An aspartate in a loop, flanked by a valine and a glycine, was the most distinctive residue of the site, placing a negative charge beside a helical surface rich in alanine and serine. It belonged to the target, a Roadblock/LAMTOR2 domain-containing protein from Zetaproteobacteria.

Target sequence: MDKYKKACRDELEQLVAREANLNAALLCSVDGLPVAYAASVDIEADAIAAMCSSMLSLGDALAIQGGDDEECIQVVTQSRGHTVALIHAGTDMLLALMGSSELKLGMLLGHARKEVEIIIDLMSKSEQEKQQIEESKPATQKQPALLEELVKRVMQEAQNR

Starting minibinder, 65 residues in three helices: MKTVREQKEELRRRAAGWTRSERKAARLAFNLEYLDRRFGIESPAFQSLLRAARERYREIARRYA

Folding the sequences together gives this model.
């Protein structure tokens, strides 16, 4: 496990532990892969990461309708019992916080913004270490045709309909 | 058999030279495809979005073929 992932997980665990109304905190890549998470309930981290990535991407697409240079700042979803806040954590990551509806939205967003600053700092320290390691480890791999295979299968299914 | 993480990592490498907008489109298509497979989402709105995302990805991939 990369050291920054453990440090981020430990930080998210501390956040969830010290705030009773936070049920889960998830750091994931913009690709929709979980990087680190902490939760007081069972969660499907892979599915939540994919949903969060998709929602922020759609939020960005919606923001562009208001201006070419616009970007989504945050996405909030509210249900009867829970509020989820999604925000960018740097250029390559996003943070999702899930709190009970008893937690005021302004406080949830405040937690999210403070946590992003902490996470970005943790990631920047690890990035310096990675750059030193990558300079000593060149690797070349062929690109697989993963999504093309998925699209091709979908195309075949549509034609057969 | 490749895992979802391996597939997303390979997508990231494939799209490394693409624009930011094109990379976002590729990620969206993959995640919607994953969610559809995982949950069997029947909503017409979701299926319309998935179809549009797949078509956009195909257009981009053709440009870089």
């Amino acid at each position: 496990m990369d050291k920054y992932k453990k440090a981020c997980r430990d930080e998210l665990e501390q956040l969830v532990a010290r705030e009773a109304n936070l049920n889960a905190a998830l750091l994931c890549s913009v690709d929709g892969l979980p990087v680190a998470y902490a939760a007081s309930v069972d969660i499907e981290a892979d599915a939540i990461a994919a949903m969060c990535s998709s929602m922020l991407s759609l939020g960005d697409a919606l923001a562009i309708q208001g201006g070419d240079d616009e970007e989504c700042i945050q996405v909030v979803t509210q249900s009867r019992g829970h509020t989820v806040a999604l925000i960018h954590a740097g250029t390559d990551m996003l943070l999702a916080l899930m709190g009970s509806s008893e937690l005021k939205l302004g406080m949830l967003l405040g937690h999210a913004r403070k946590e992003v600053e902490i996470i970005i700092d943790l990631m920047s320290k690890s990035e310096q270490e990675k750059q030193q390691i990558e300079e000593s480890k060149p690797a070349t791999q062929k690109q697989p045709a993963l999504l093309e295979e998925l699209v091709k299968r979908v195309m075949q299914e549509a034609q057969n309909r | 058999m490749k895992t979802v993480r391996e597939q997303k990592e390979e997508l990231r490498r494939r799209a490394a030279g693409w624009t930011r907008s094109e990379r976002k489109a590729a990620r969206l298509a993959f995640n919607l495809e994953y969610l559809d497979r995982r949950f069997g989402i029947e909503s017409p709105a979701f299926q319309s979005l998935l179809r549009a995302a797949r078509e956009r990805y195909r257009e981009i991939a053709r440009r870089y073929a």

All structures and binding outcomes described here were computed, and none was measured. Each mutant was made from the best design so far, and its substitutions, always in the binder, were carried forward only where stated.

## Mutant 1: Asn31Gln

Asn31Gln lengthened an amide side chain in binder helix 2. The starting design had no reliable placement on the target, so the asparagine's contacts were unknown. The substitution was predicted to compromise binding. The mutant could not be placed reliably either, leaving the result unexplained.

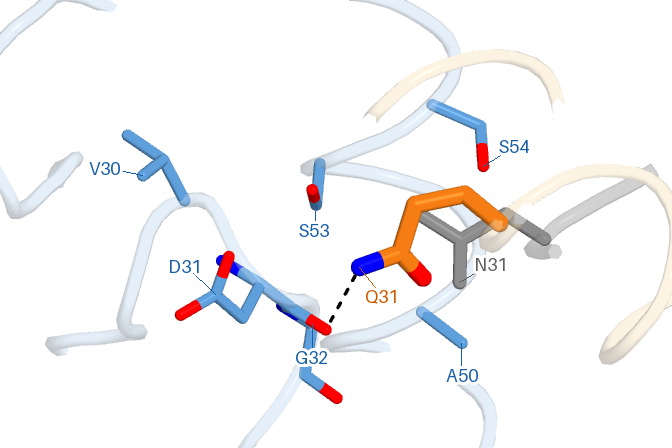
Asn31Gln, with the old side chain gray, the new one orange, and target residues including Asp31, Ala50 and Ser53 blue. The close-ups each come from a single predicted structure, whose polar contacts are dashed; only those that persist from model to model count as bonds in the text.

## Mutant 2: Tyr57Trp

Tyr57Trp enlarged an aromatic residue in binder helix 3 that had no assignable partner. In the prediction, this mutant performed about on par with the starting design. Its position on the target remained uncertain.

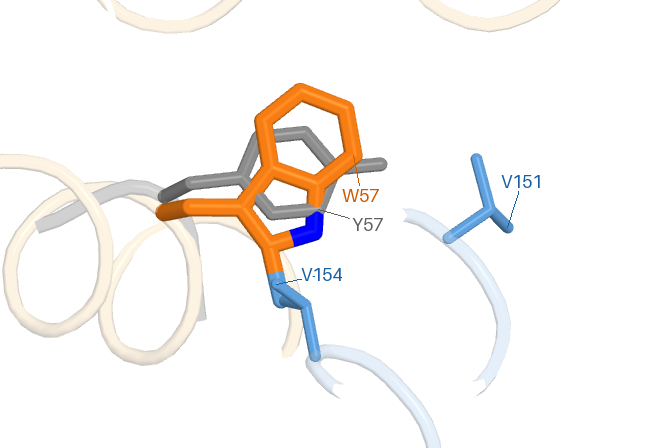
Tyr57Trp, with target Val151 and Val154.

## Mutant 3: Glu10Tyr + Tyr34Leu

Glu10Tyr + Tyr34Leu exchanged an acid for an aromatic ring in binder helix 1, and a ring for an aliphatic chain in helix 2. Neither original residue had known contacts. The computed effect was to weaken binding. No dependable complex emerged, and neither change could be singled out.

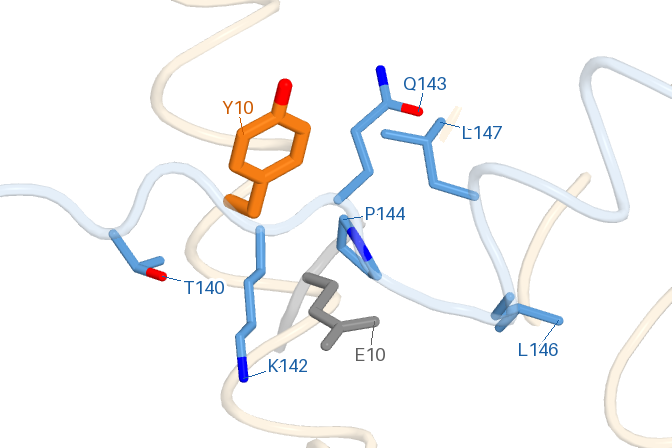
Glu10Tyr, with target residues including Gln143, Pro144 and Leu147.

## Mutant 4: Glu10Val

Glu10Val replaced the same glutamate, its partners still unknown, with a small branched hydrophobe. The substitution appeared neutral in the prediction. The valine made no consistent contact with the target.

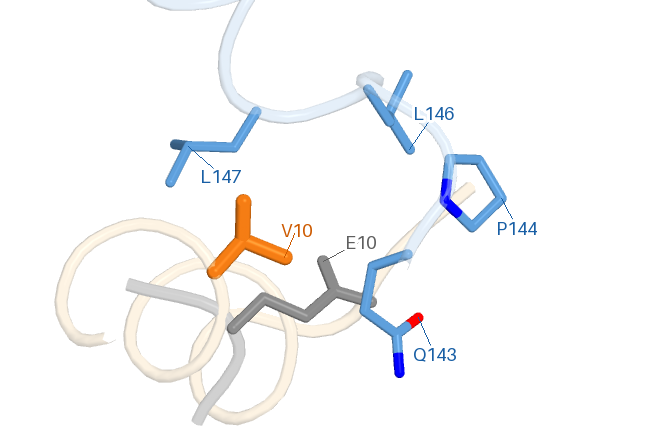
Glu10Val, with target Gln143, Pro144, Leu146 and Leu147.

## Mutant 5: Arg13Gln + Asn31Gln

Arg13Gln + Asn31Gln removed a positive charge from binder helix 1 and again lengthened the amide in helix 2, both at positions without defined contacts. The mutant was predicted to perform worse than the starting design. It gave no trustworthy structure to explain why, although Asn31Gln alone had also been unfavorable.

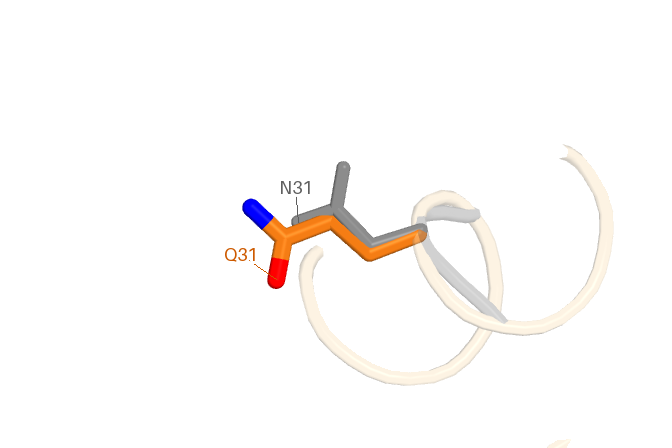
Asn31Gln, with no target residue near enough to be drawn.

## Mutant 6: Arg27Ala

Arg27Ala cut a long, positive side chain in binder helix 2, with no established partner, down to a methyl group. The modelled effect was to strengthen binding greatly, and the mutant became the best design so far. The binder now took a defined position, with its Ala27 against target Asp31. An arginine might seem the natural partner for an aspartate, but the helix probably had to approach this loop too closely to accommodate one.

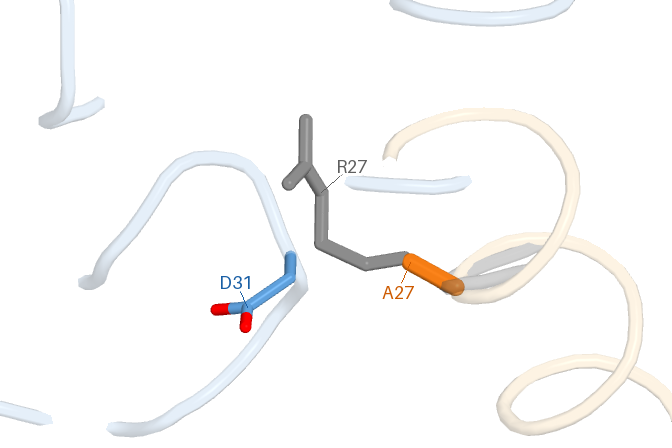
Arg27Ala, with target Asp31.

## Mutant 7: Trp18Leu

Trp18Leu shrank a binder loop residue that had no persistent contact with the target. The prediction indicated poorer binding than with Arg27Ala alone. The binder adopted a different pose, in which the leucine grazed target Leu147. The tryptophan may have supported the turn between the binder's first two helices, but the contacts did not establish this.

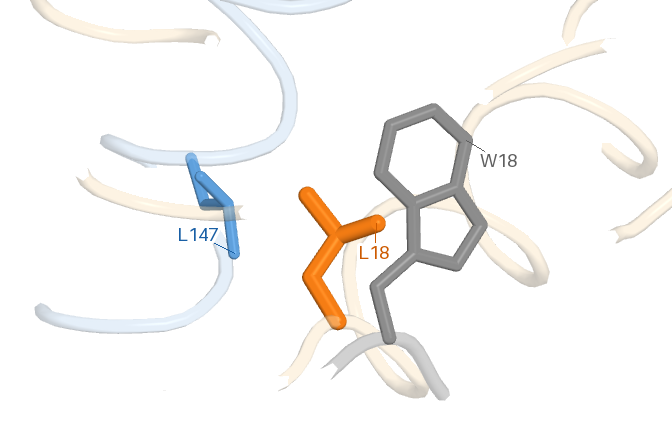
Trp18Leu, with target Leu147.

## Mutant 8: Asn31Ile

Asn31Ile removed a binder amide that hydrogen-bonded to the backbone of target Asp31 and to target Ser53, while resting on target Ala50. This mutant was computed to perform far worse than the best design so far. The defined complex was lost. Isoleucine is similar in size, but its side chain cannot form hydrogen bonds, and it probably left those polar groups without a partner.

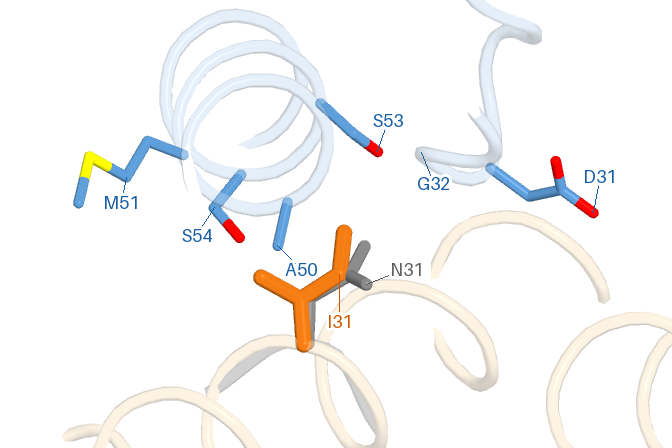
Asn31Ile, with target residues including Asp31, Ala50 and Ser53.

## Mutant 9: Ala52Asp

Ala52Asp added a negative charge in binder helix 3, where the alanine made no regular target contact. Predicted binding stayed much as it was. The aspartate found no partner either, although the pose shifted and binder Lys8 lost its packing against target Asp31. The position apparently lay outside the interface.

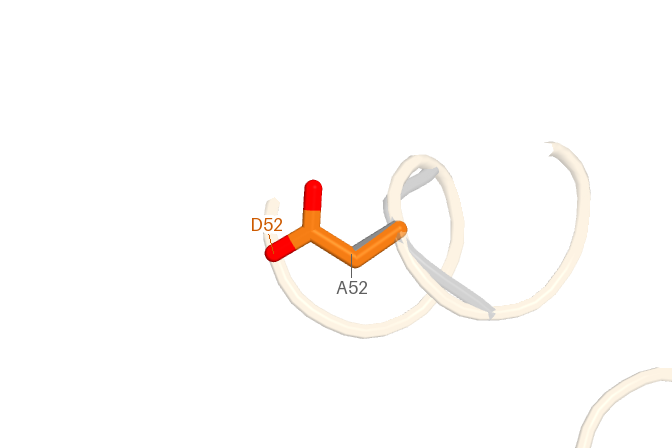
Ala52Asp, with no target residue within drawing range.

## Mutant 10: Arg38His + Glu55Asp

Arg38His + Glu55Asp altered binder helices 2 and 3. The arginine had lain against target Glu44 in a salt bridge, whereas the binder's glutamate had no lasting contact. The pair was predicted to boost binding, and both substitutions were carried forward.

In a shifted pose, binder His38 hydrogen-bonded to target Glu44, binder Asp55 lay near the like charge of target Glu157, and binder Lys8 stopped packing against target Asp31. A compact hydrogen-bonding partner may have suited the target's Glu44, but these contacts did not clearly explain the gain, and neither substitution was tested alone.

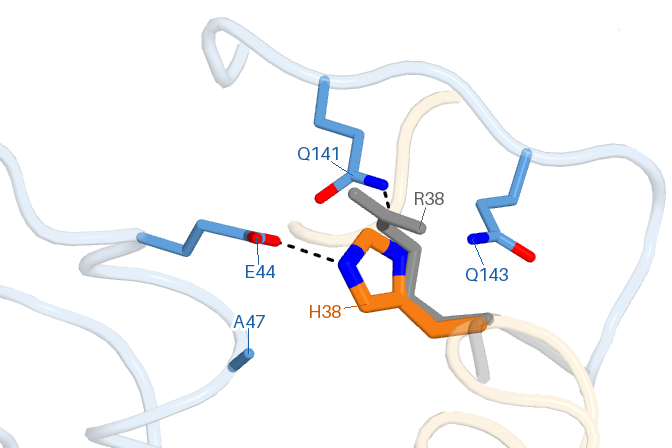
Arg38His, with target Glu44, Ala47, Gln141 and Gln143.

## Mutant 11: Arg51His

Arg51His replaced an arginine in binder helix 3 that did not steadily engage the target. The mutant's computed performance roughly matched that of the best design so far. The histidine was equally uninvolved, and new packing between binder Lys24 and target Val30 brought no evident benefit.

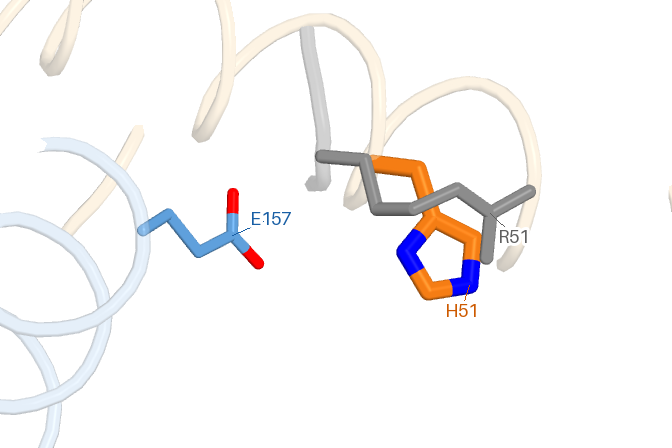
Arg51His, with target Glu157.

## Mutant 12: Ala27Leu

Ala27Leu put a larger hydrophobe where the binder's methyl group met target Asp31. The predicted effect was to weaken binding severely. The binder no longer had a reliable position. Since uncharged leucine shared this behavior with the original arginine, bulk was the likely cause.

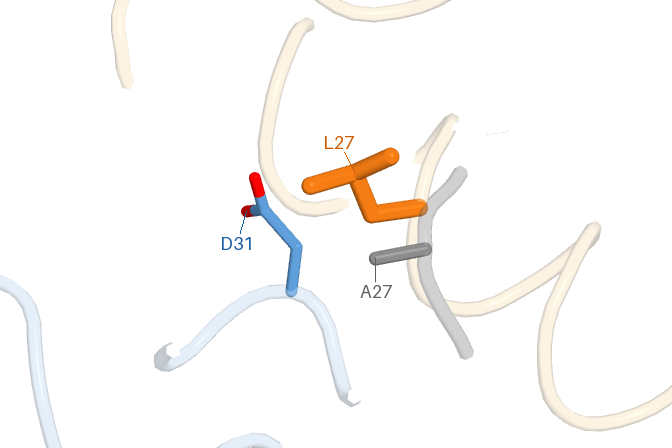
Ala27Leu, with target Asp31.

## Mutant 13: Val4Tyr

Val4Tyr introduced a phenol ring near the start of binder helix 1, where valine had touched target Gln143. The substitution appeared to improve binding in the prediction and was carried forward.

The tyrosine lay against target Gly32, Leu33 and Asp46 and hydrogen-bonded to the backbone of that glycine. As the pose adjusted, binder Lys8 gave up its own bond to the same backbone and regained packing on target Asp31, while binder Tyr34 lost contact with target Ala50. Glycine leaves its backbone accessible, and tyrosine probably suited this spot by offering both a broad ring and a hydroxyl group.

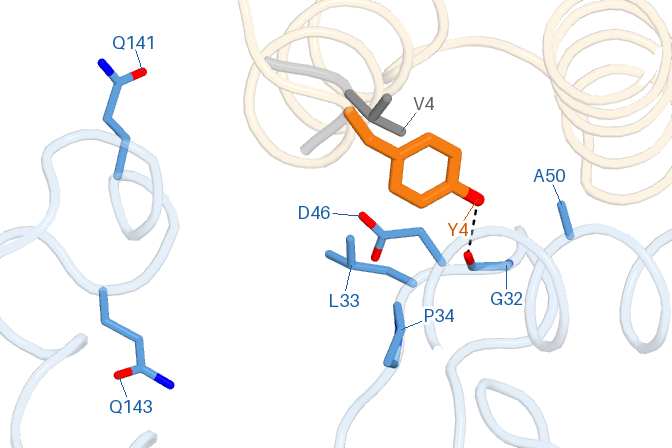
Val4Tyr, with target residues including Gly32, Leu33 and Asp46.

## Mutant 14: Leu32Tyr + Leu35Phe

Leu32Tyr + Leu35Phe made two positions in binder helix 2 aromatic. The first leucine had only brushed target Ser54, while the second nestled among target Ala47, Ala50 and Met51. The mutant was predicted to fare far worse than the best design so far. No dependable pose remained. The rings may have been too bulky for closely packed helices, though either one could have been responsible.

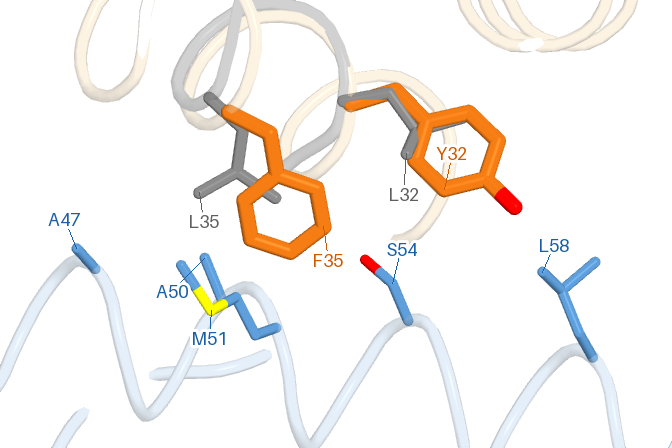
Leu32Tyr + Leu35Phe, with target Ala47, Ala50, Met51, Ser54 and Leu58.

## Mutant 15: Ala27Lys

Ala27Lys placed a flexible, positive side chain where the binder's alanine rested on target Asp31. The computed effect was a large loss of binding. The complex again became ill-defined, despite the possibility of a salt bridge. Arginine, leucine and lysine together suggested that space mattered more than charge here.

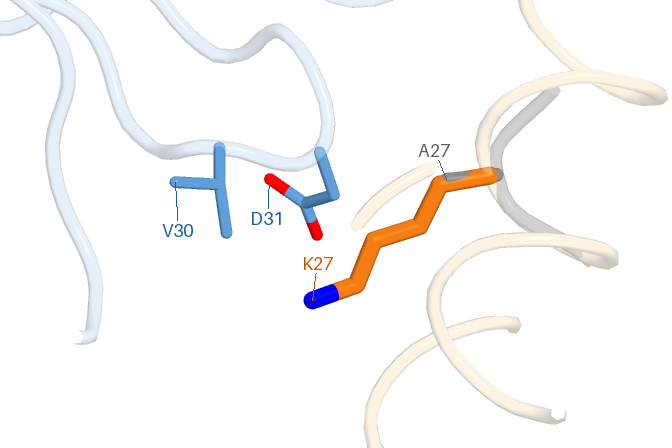
Ala27Lys, with target Val30 and Asp31.

## Mutant 16: Asn31Ser

Asn31Ser kept a polar group but shortened the binder side chain that bridged the target's Asp31 backbone and Ser53. The substitution was predicted to compromise binding severely. Serine still touched target Ala50 but made neither hydrogen bond. Other contacts rearranged, and a new salt bridge from binder Arg5 to target Asp46 did not compensate. With isoleucine also unfavorable, and glutamine too in the poorly placed starting design, the site seemed to need both the amide and the particular reach of asparagine.

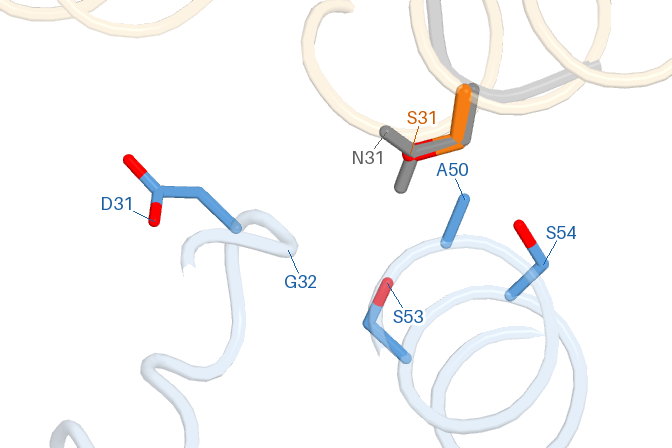
Asn31Ser, with target residues including Asp31, Ala50 and Ser53.

## Mutant 17: Arg5Gln + Phe39Asp

Arg5Gln + Phe39Asp changed binder helices 1 and 2. The arginine had touched target Leu33 and hydrogen-bonded to the backbone of target Pro34, close to the like charge of target Lys5. The phenylalanine had covered target Ala47 and Met51. In the prediction, the mutant fell far below the best design so far.

The glutamine kept only the contact with target Leu33, and the aspartate scarcely reached target Met51. Putting a charge on a nonpolar patch was plausibly costly, but the lost backbone bond could also have contributed.

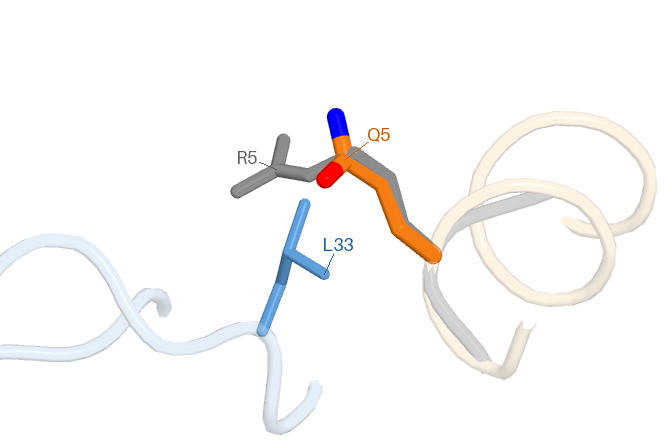
Arg5Gln, with target Leu33.

## Mutant 18: Tyr4Val + Phe30Leu

Tyr4Val + Phe30Leu removed the binder tyrosine that engaged target Gly32, Leu33 and Asp46, along with a helix 2 phenylalanine that had no stable target contact. The modelled effect was to weaken binding. Neither new residue held a steady contact, the pose shifted, and binder Lys8 recovered its bond to the backbone of target Gly32. The loss agreed with the earlier benefit of Val4Tyr, although a contribution from Phe30Leu could not be excluded.

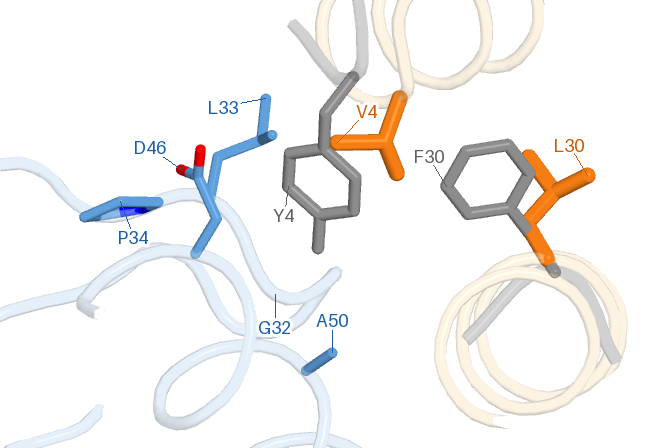
Tyr4Val + Phe30Leu, with target residues including Gly32, Leu33 and Asp46.

## The resulting design

The best design overall was mutant 13, which carried Val4Tyr + Arg27Ala + Arg38His + Glu55Asp. It was predicted to bind far better than the starting design, through a confidently modelled interface.

Final sequence: MKTYREQKEELRRRAAGWTRSERKAAALAFNLEYLDRHFGIESPAFQSLLRAARDRYREIARRYA

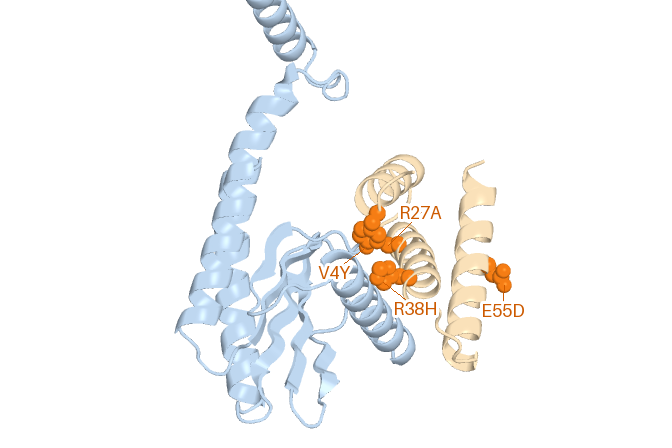
The whole final complex, with the target pale blue, the binder pale orange, and side chains that differ from the start as orange spheres.

## What the predictions favored

The predictions favored a close fit of binder helix 2 against the target's Asp31 loop and neighboring helix. The clearest preferences were for a very small side chain, alanine, at binder position 27, and for asparagine at binder position 31 to link the target's Asp31 backbone and Ser53.

Nonpolar packing extended this center. Binder Leu35 and Phe39 covered the patch around target Ala47 and Met51, and binder Leu28 and Leu49 met target Leu58. At binder position 4, tyrosine was preferred to valine, probably for its packing and its hydrogen bond at target Gly32. Binder His38 supplied a polar partner for target Glu44, though its benefit was seen only together with Glu55Asp. Salt bridges, never tested by substitution, joined binder Arg12 to target Asp31, binder Arg20 to target Glu71, and binder Lys24 to target Asp60 and Glu71.

In the binder, the predictions disfavored bulk at position 27, even with a complementary charge, every replacement tried for Asn31, and leucine in place of Trp18. They also disfavored aromatic rings at positions 32 and 35 together, and an acid at position 39 combined with the loss of Arg5. Single substitutions at positions 51, 52 and 57 made little difference. The favored binder thus kept its closest approach to the aspartate small, offered hydrogen bonds to the loop's backbone, and laid hydrophobic side chains of fitting size along the adjacent target helix.